# Side-chain swaps in a minibinder against a viral death effector domain

The target is the death effector domain (DED) of the viral CASP8 and FADD-like apoptosis regulator from equine herpesvirus 2.

Target sequence: PFRCLMALVNDFLSDKEVEEMYFLCAPRLESHLEPGSKKSFLRLASLLEDLELLGGDKLTFLRHLLTTIGRADLVKNLQV

Starting binder: NNDNEIIPKAVYNRTARALQIGLGEGDFREAAKQLRKLAKDVEELAKQGTPEALDVASLFRKANLFFKFIAEDENPEEYAELMAEEAAS

Structure prediction before any mutation:
Amino acid sequence: PFRCLMALVNDFLSDKEVEEMYFLCAPRLESHLEPGSKKSFLRLASLLEDLELLGGDKLTFLRHLLTTIGRADLVKNLQV
Amino acid sequence: NNDNEIIPKAVYNRTARALQIGLGEGDFREAAKQLRKLAKDVEELAKQGTPEALDVASLFRKANLFFKFIAEDENPEEYAELMAEEAAS
Repeated sequence: PFRCLMALVNDFLSDKEVEEMYFLCAPRLESHLEPGSKKSFLRLASLLEDLELLGGDKLTFLRHLLTTIGRADLVKNLQV
Repeated sequence: NNDNEIIPKAVYNRTARALQIGLGEGDFREAAKQLRKLAKDVEELAKQGTPEALDVASLFRKANLFFKFIAEDENPEEYAELMAEEAAS
């Protein structure tokens, strides 16, 4: 379920929306990113999991991110 | 190239600092205050003939909102005080 939800969100986000999410998270991501690497939502989700900001029972941070970028429609898909 | 960008390097540096204060150091109230001021400064830049800066100001407004969401979760009473201060300004 959690991995399936992440794949679903990944399929619905545009590159611009993903760039905005990376910008918002930048201070927590900078030590884990290579310059020029492809920025994908799945990569972001993996990084947020490593940082303990995201998990099957820990979705609040992601809900805030999605709402912030104007994708509250996707927040409804994350209801547990 | 920062010199070819619409936004001065000083704004970029202030942005990096504000994001670090918030998500890096956990002071979301202070980060939100700095991002609000940044957005206003960039919006003023746009009025002075750099309308492309509005997209950047919008991003700063989004960051302000994001940190307010987190601040509300962590300390609703202090968040309410922040919002009251903003309404009065």

All structures and binding outcomes here come from computation, not experiment.

1. Swapping the binder's lysine 47 to serine left computed binding about the same. Neither side chain at this helix 2 position held a steady contact with the target. Elsewhere, binder Leu59 lost target Glu20, binder Phe60 lost target Phe23, and binder Lys62 moved away from the like charge of target Lys16, with no evident net effect. The starting design remained the parent, the best design so far and the basis for the next variant.

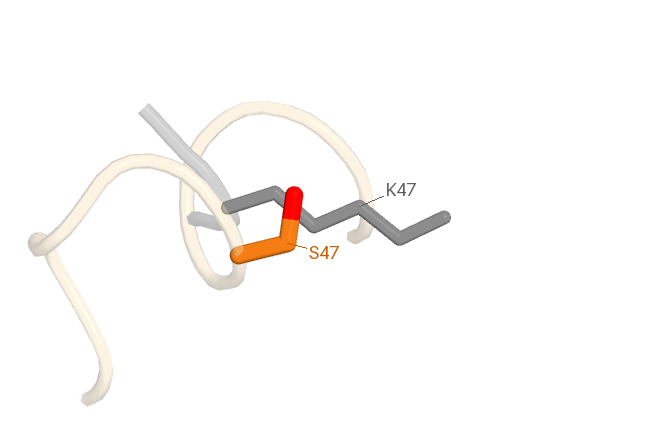
Lysine 47 to serine, with the old side chain gray and the new one orange; target residues, otherwise blue, are too distant to appear. Throughout, dashed lines are the polar contacts of just the one model drawn; some don't hold up in repeat predictions, and the text doesn't count them.

2. This variant changed leucine 19 to valine, glycine 24 to aspartate, phenylalanine 66 to isoleucine and phenylalanine 69 to tyrosine, and ranked far lower than the parent. It could not be placed reliably on the target. In the parent, Leu19 on helix 1 lay against target Phe23 and Pro27, and Gly24 grazed that proline. On helix 3, Phe66 nestled among target Leu24, Phe61, His64, Leu65 and Thr68, while Phe69 met target His64 and Thr67. Smaller, beta-branched residues may cover this largely nonpolar surface poorly, though no swap was isolated.

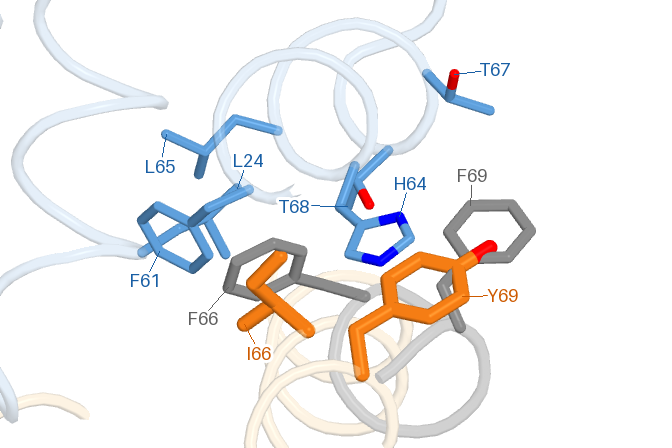
Phenylalanine 66 to isoleucine and phenylalanine 69 to tyrosine, with target Leu24, Phe61, His64 and Thr67.

3. With threonine 15 to tyrosine, leucine 59 to arginine, phenylalanine 66 to valine and phenylalanine 67 to glutamine, computed binding went down sharply. No dependable pose emerged. The parent's Thr15 and Leu59 had both touched target Phe23, and its Phe67 had skimmed target Leu24. Bulk or charge beside the target's aromatic ring could have hurt, as could leaving a small valine to fill the space of binder Phe66.

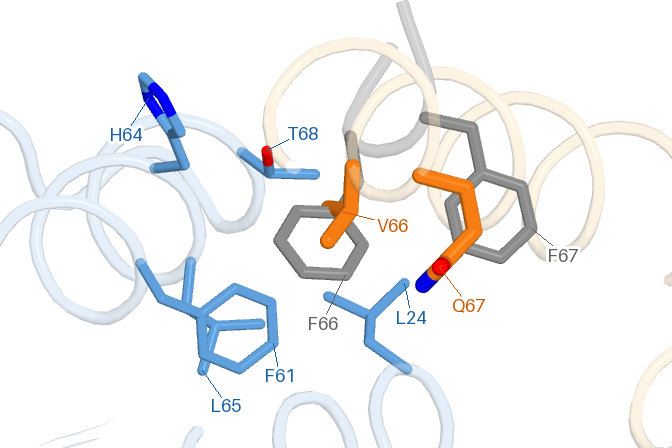
Phenylalanine 66 to valine and phenylalanine 67 to glutamine, with target Leu24, Phe61 and Leu65.

4. Leucine 23 to aspartate, lysine 62 to asparagine, phenylalanine 66 to tyrosine and isoleucine 70 to leucine together had a strongly negative predicted effect. The new pose was too uncertain to interpret. Previously, binder Leu23 on helix 1 had rested against target Cys25, Pro27, Arg28 and Phe61, the last also touched by binder Ile70. Binder Lys62 had formed a salt bridge with target Glu20. Putting a carboxylate in a greasy site and removing that bridge were both plausible costs.

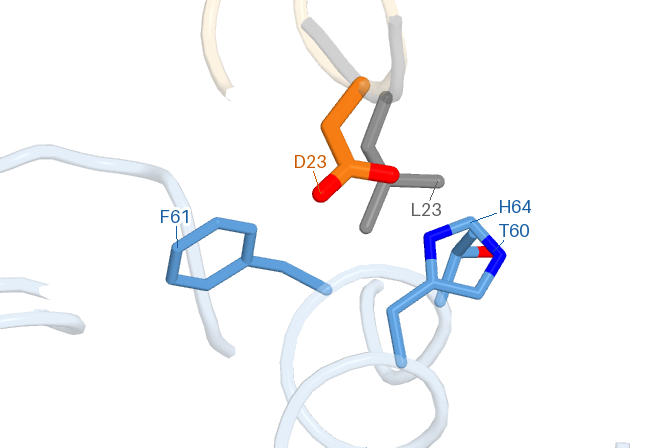
Leucine 23 to aspartate, with the old binder overlaid on the new pose near target Thr60, Phe61 and His64.

5. Combining leucine 65 to histidine with phenylalanine 66 to serine was computed to be highly unfavorable. The binder adopted a different pose, in which Ser66 hydrogen-bonded to the backbone of target Thr67 and the ring's packing was gone. Binder Leu65 had only brushed target Thr68, and histidine there found no lasting partner. Losing the ring therefore seemed the likelier cause, since a hydrogen bond seldom repays so much lost hydrophobic burial.

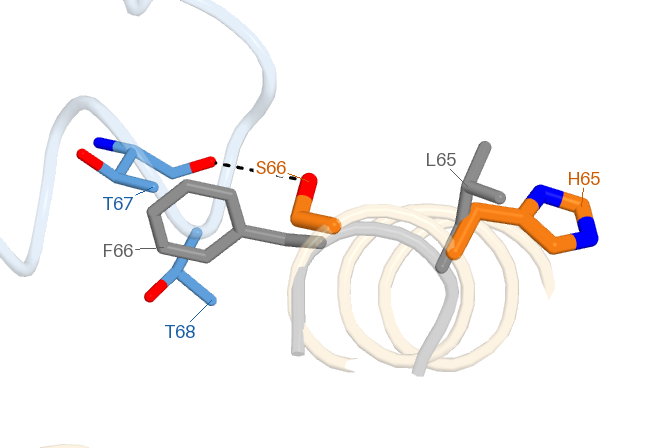
Leucine 65 to histidine and phenylalanine 66 to serine near target Thr67 and Thr68, with the old binder overlaid on the new pose.

6. Asparagine 4 to aspartate, on its own, ranked worse. This position in the binder's N-terminal loop had no stable target contact before or after. Binder Leu23 lost target Phe61, while binder Lys62 gained target Ile69 and drew away from target Lys16. These remote shifts did not clearly explain the result.

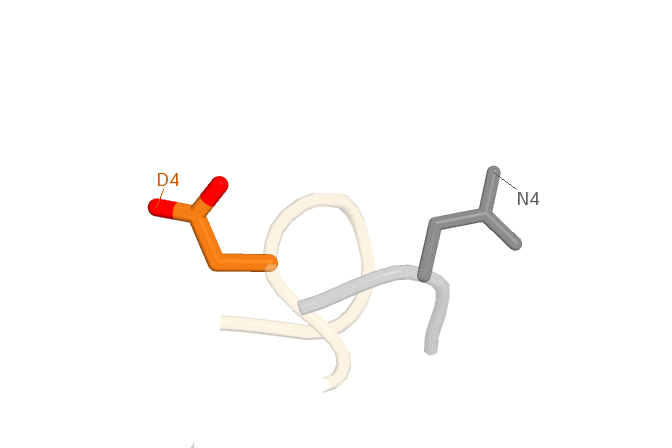
Asparagine 4 to aspartate, with the old binder overlaid on the new pose and no target residue nearby.

7. Asparagine 4 to aspartate was then paired with lysine 37 to glutamate, and computed binding went down against the parent. Neither the loop position nor position 37 on helix 2 engaged the target in either form. Binder Leu59 parted from target Glu20 and binder Lys62 from target Lys16, but both had happened harmlessly in variant 1, so the contacts left this drop unexplained.

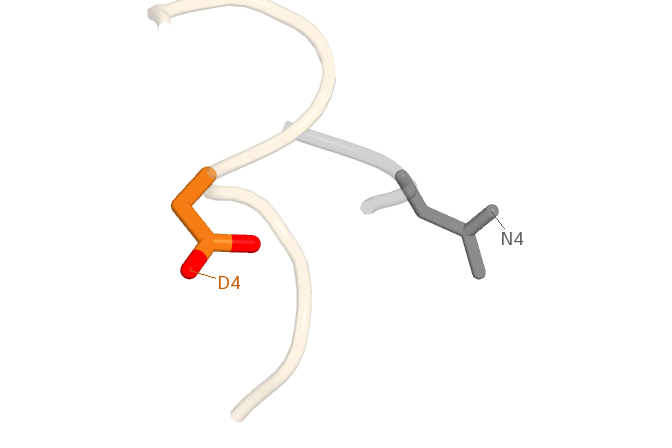
Asparagine 4 to aspartate, with the old binder superposed on this variant's pose and no target residue in range.

8. A variant carrying leucine 23 to tryptophan, leucine 59 to methionine, phenylalanine 66 to threonine and aspartate 73 to leucine ranked much worse. It yielded no trustworthy pose. Tryptophan may have been too bulky beside target Pro27 and Phe61, and threonine too small and polar to replace the binder's ring. Leucine also could not supply the hydrogen bond from binder Asp73 to target His64. These possible costs could not be separated.

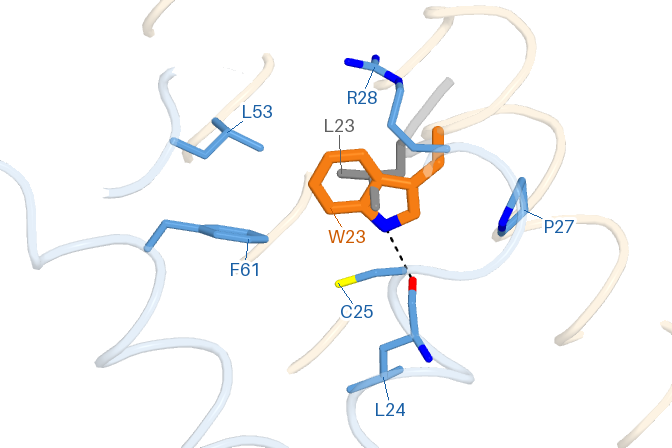
Leucine 23 to tryptophan, with target Cys25, Pro27, Arg28 and Phe61.

9. For leucine 23 to phenylalanine plus lysine 62 to histidine, the predicted effect was strongly negative. The binder's placement became uncertain even with its Phe66 intact. A rigid ring may not fit where leucine did near target Pro27, and histidine, shorter than lysine and mostly neutral, would be a poor partner for target Glu20. Either swap could have been responsible.

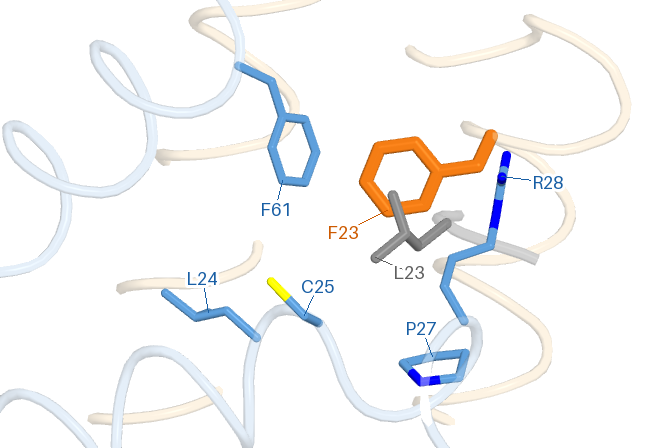
Leucine 23 to phenylalanine, with target Leu24, Cys25, Pro27, Arg28 and Phe61.

10. Leucine 59 to tryptophan with aspartate 73 to leucine sent computed binding steeply down. Binder Trp59 kept target Glu20 and Phe23 and also reached target Leu24, while binder Leu73 gave up the hydrogen bond to target His64 and merely grazed target Thr60. Contacts along binder helix 1 changed too: Tyr12 gained target Phe23 and Gln20 gained target Pro27 and Glu30, but Leu19 lost target Pro27 and Leu23 lost target Cys25 and Arg28. The missing hydrogen bond or crowding by tryptophan may have outweighed the new contacts.

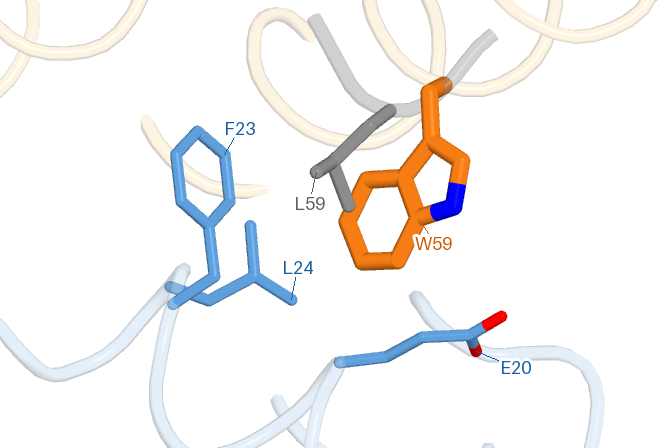
Leucine 59 to tryptophan, with target Glu20, Phe23 and Leu24.

11. The single swap of leucine 35 to phenylalanine was computed to be favorable. Leucine on helix 2 had made no steady target contact, whereas the longer phenylalanine reached target Phe23. Binder Leu19 also picked up target Leu24. The gain probably came from enclosing the target's aromatic ring more fully in nonpolar side chains. This variant replaced the starting design as the parent.

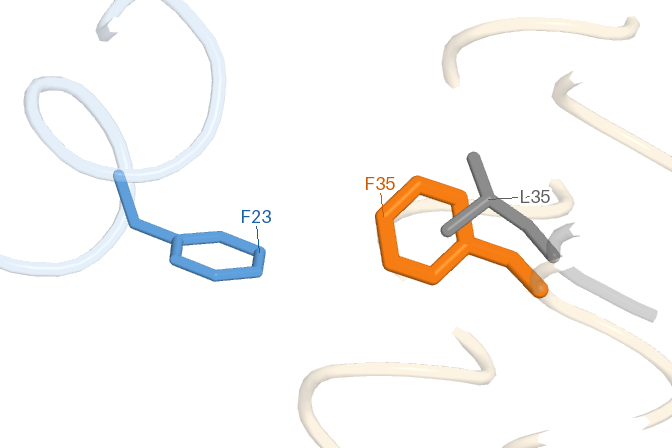
Leucine 35 to phenylalanine, with target Phe23.

12. Asparagine 1 to serine together with phenylalanine 69 to leucine ranked higher than the new parent. The binder's first residue stayed clear of steady contact in both forms. Binder Leu69 kept target His64 and Thr67 but dropped target Thr68, which the ring had touched in this parent. Leucine evidently could serve here, though the contacts did not explain the gain or show which swap produced it. Both were carried forward with Phe35.

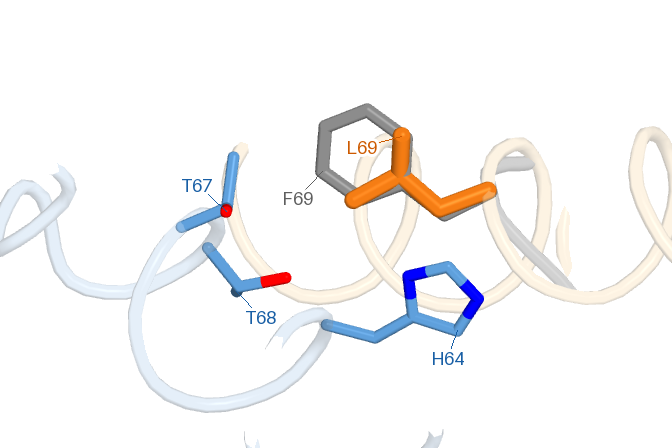
Phenylalanine 69 to leucine, with target His64, Thr67 and Thr68.

13. Reverting leucine 69 to phenylalanine while changing glutamate 77 to alanine had a negative predicted effect. The restored ring met target His64 and Thr67 just as leucine had, and position 77 on helix 4 remained off the interface. The backbone of binder Leu23 gained a hydrogen bond to target Arg28, while binder Leu19 lost target Leu24. That lost packing may have mattered, but neither swap could be singled out. The parent was kept.

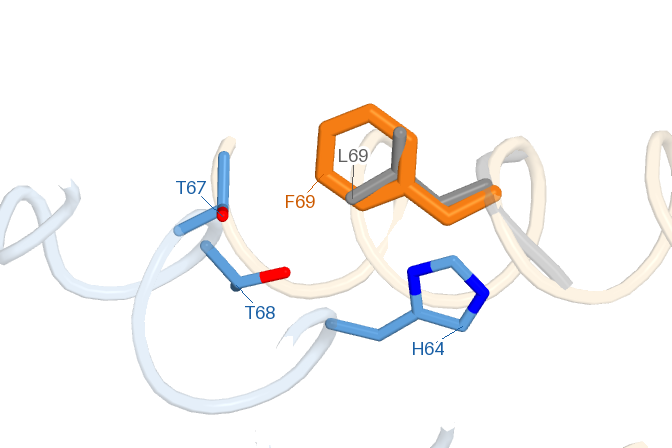
Leucine 69 to phenylalanine, with target His64, Thr67 and Thr68.

14. With aspartate 55 to glutamate, leucine 69 to phenylalanine, glutamate 77 to alanine and glutamate 78 to leucine, computed binding went up. On binder helix 3, Glu55 formed a salt bridge with target Lys16 that the shorter aspartate had not made. Binder Phe69 kept leucine's partners, and positions 77 and 78 had none before or after. Binder Tyr12 and Ala16 gained target Phe23, binder Gln20 took over target Pro27 from binder Leu19, and binder Leu23 lost its packing against target Cys25 and Arg28. Only the swaps at 55 and 78 distinguished this variant from variant 13, making the salt bridge the likeliest explanation, although Leu78 may have contributed. All four swaps were kept.

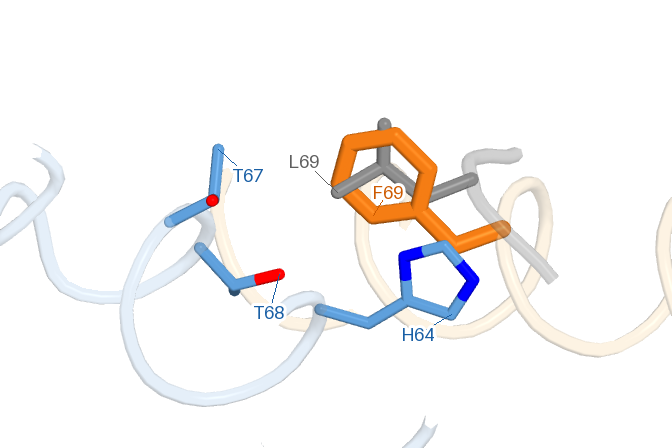
Leucine 69 to phenylalanine in this variant, beside target His64, Thr67 and Thr68.

Variant 14 was the best overall and ranked far higher than the start. It differed from the start by Ser1, Phe35, Glu55, Ala77 and Leu78.

Final binder: SNDNEIIPKAVYNRTARALQIGLGEGDFREAAKQFRKLAKDVEELAKQGTPEALEVASLFRKANLFFKFIAEDENPALYAELMAEEAAS

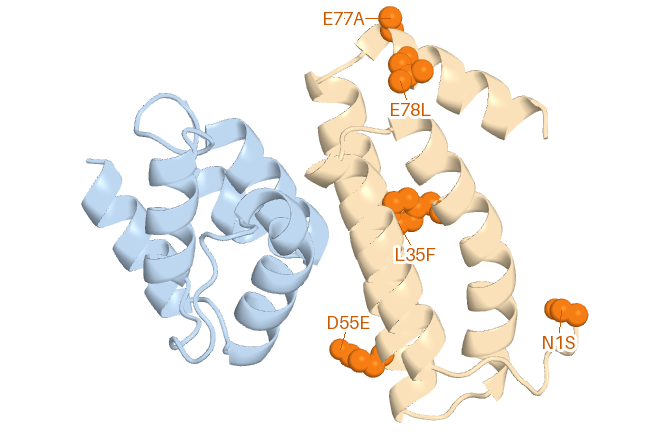
The whole final complex, with the target pale blue, the binder pale orange and side chains that differ from the start as orange spheres.

The predictions favor a binder that covers two largely nonpolar areas of this target. One centers on target Phe23, finally surrounded by binder Tyr12, Thr15, Ala16, Leu19 and Leu59. Phenylalanine at binder position 35 helped when introduced, though it was not among the final contacts. The other lies around target Leu24, Phe61 and Leu65 and appears to want phenylalanine at binder position 66, supported by Ile70 and by phenylalanine or leucine at 69.

Around these areas, the predictions favor complementary polar side chains long enough to reach their partners. Binder Glu55, Lys62 and Glu74 formed salt bridges with target Lys16, Glu20 and Arg28 respectively, and binder Asp73 hydrogen-bonded to target His64.

The predictions argue against replacing binder Leu23, Leu59, Lys62, Phe66 or Asp73, with the caveat that each was changed only in combination with other swaps. They also disfavor aspartate at binder position 4, despite its lack of target contact.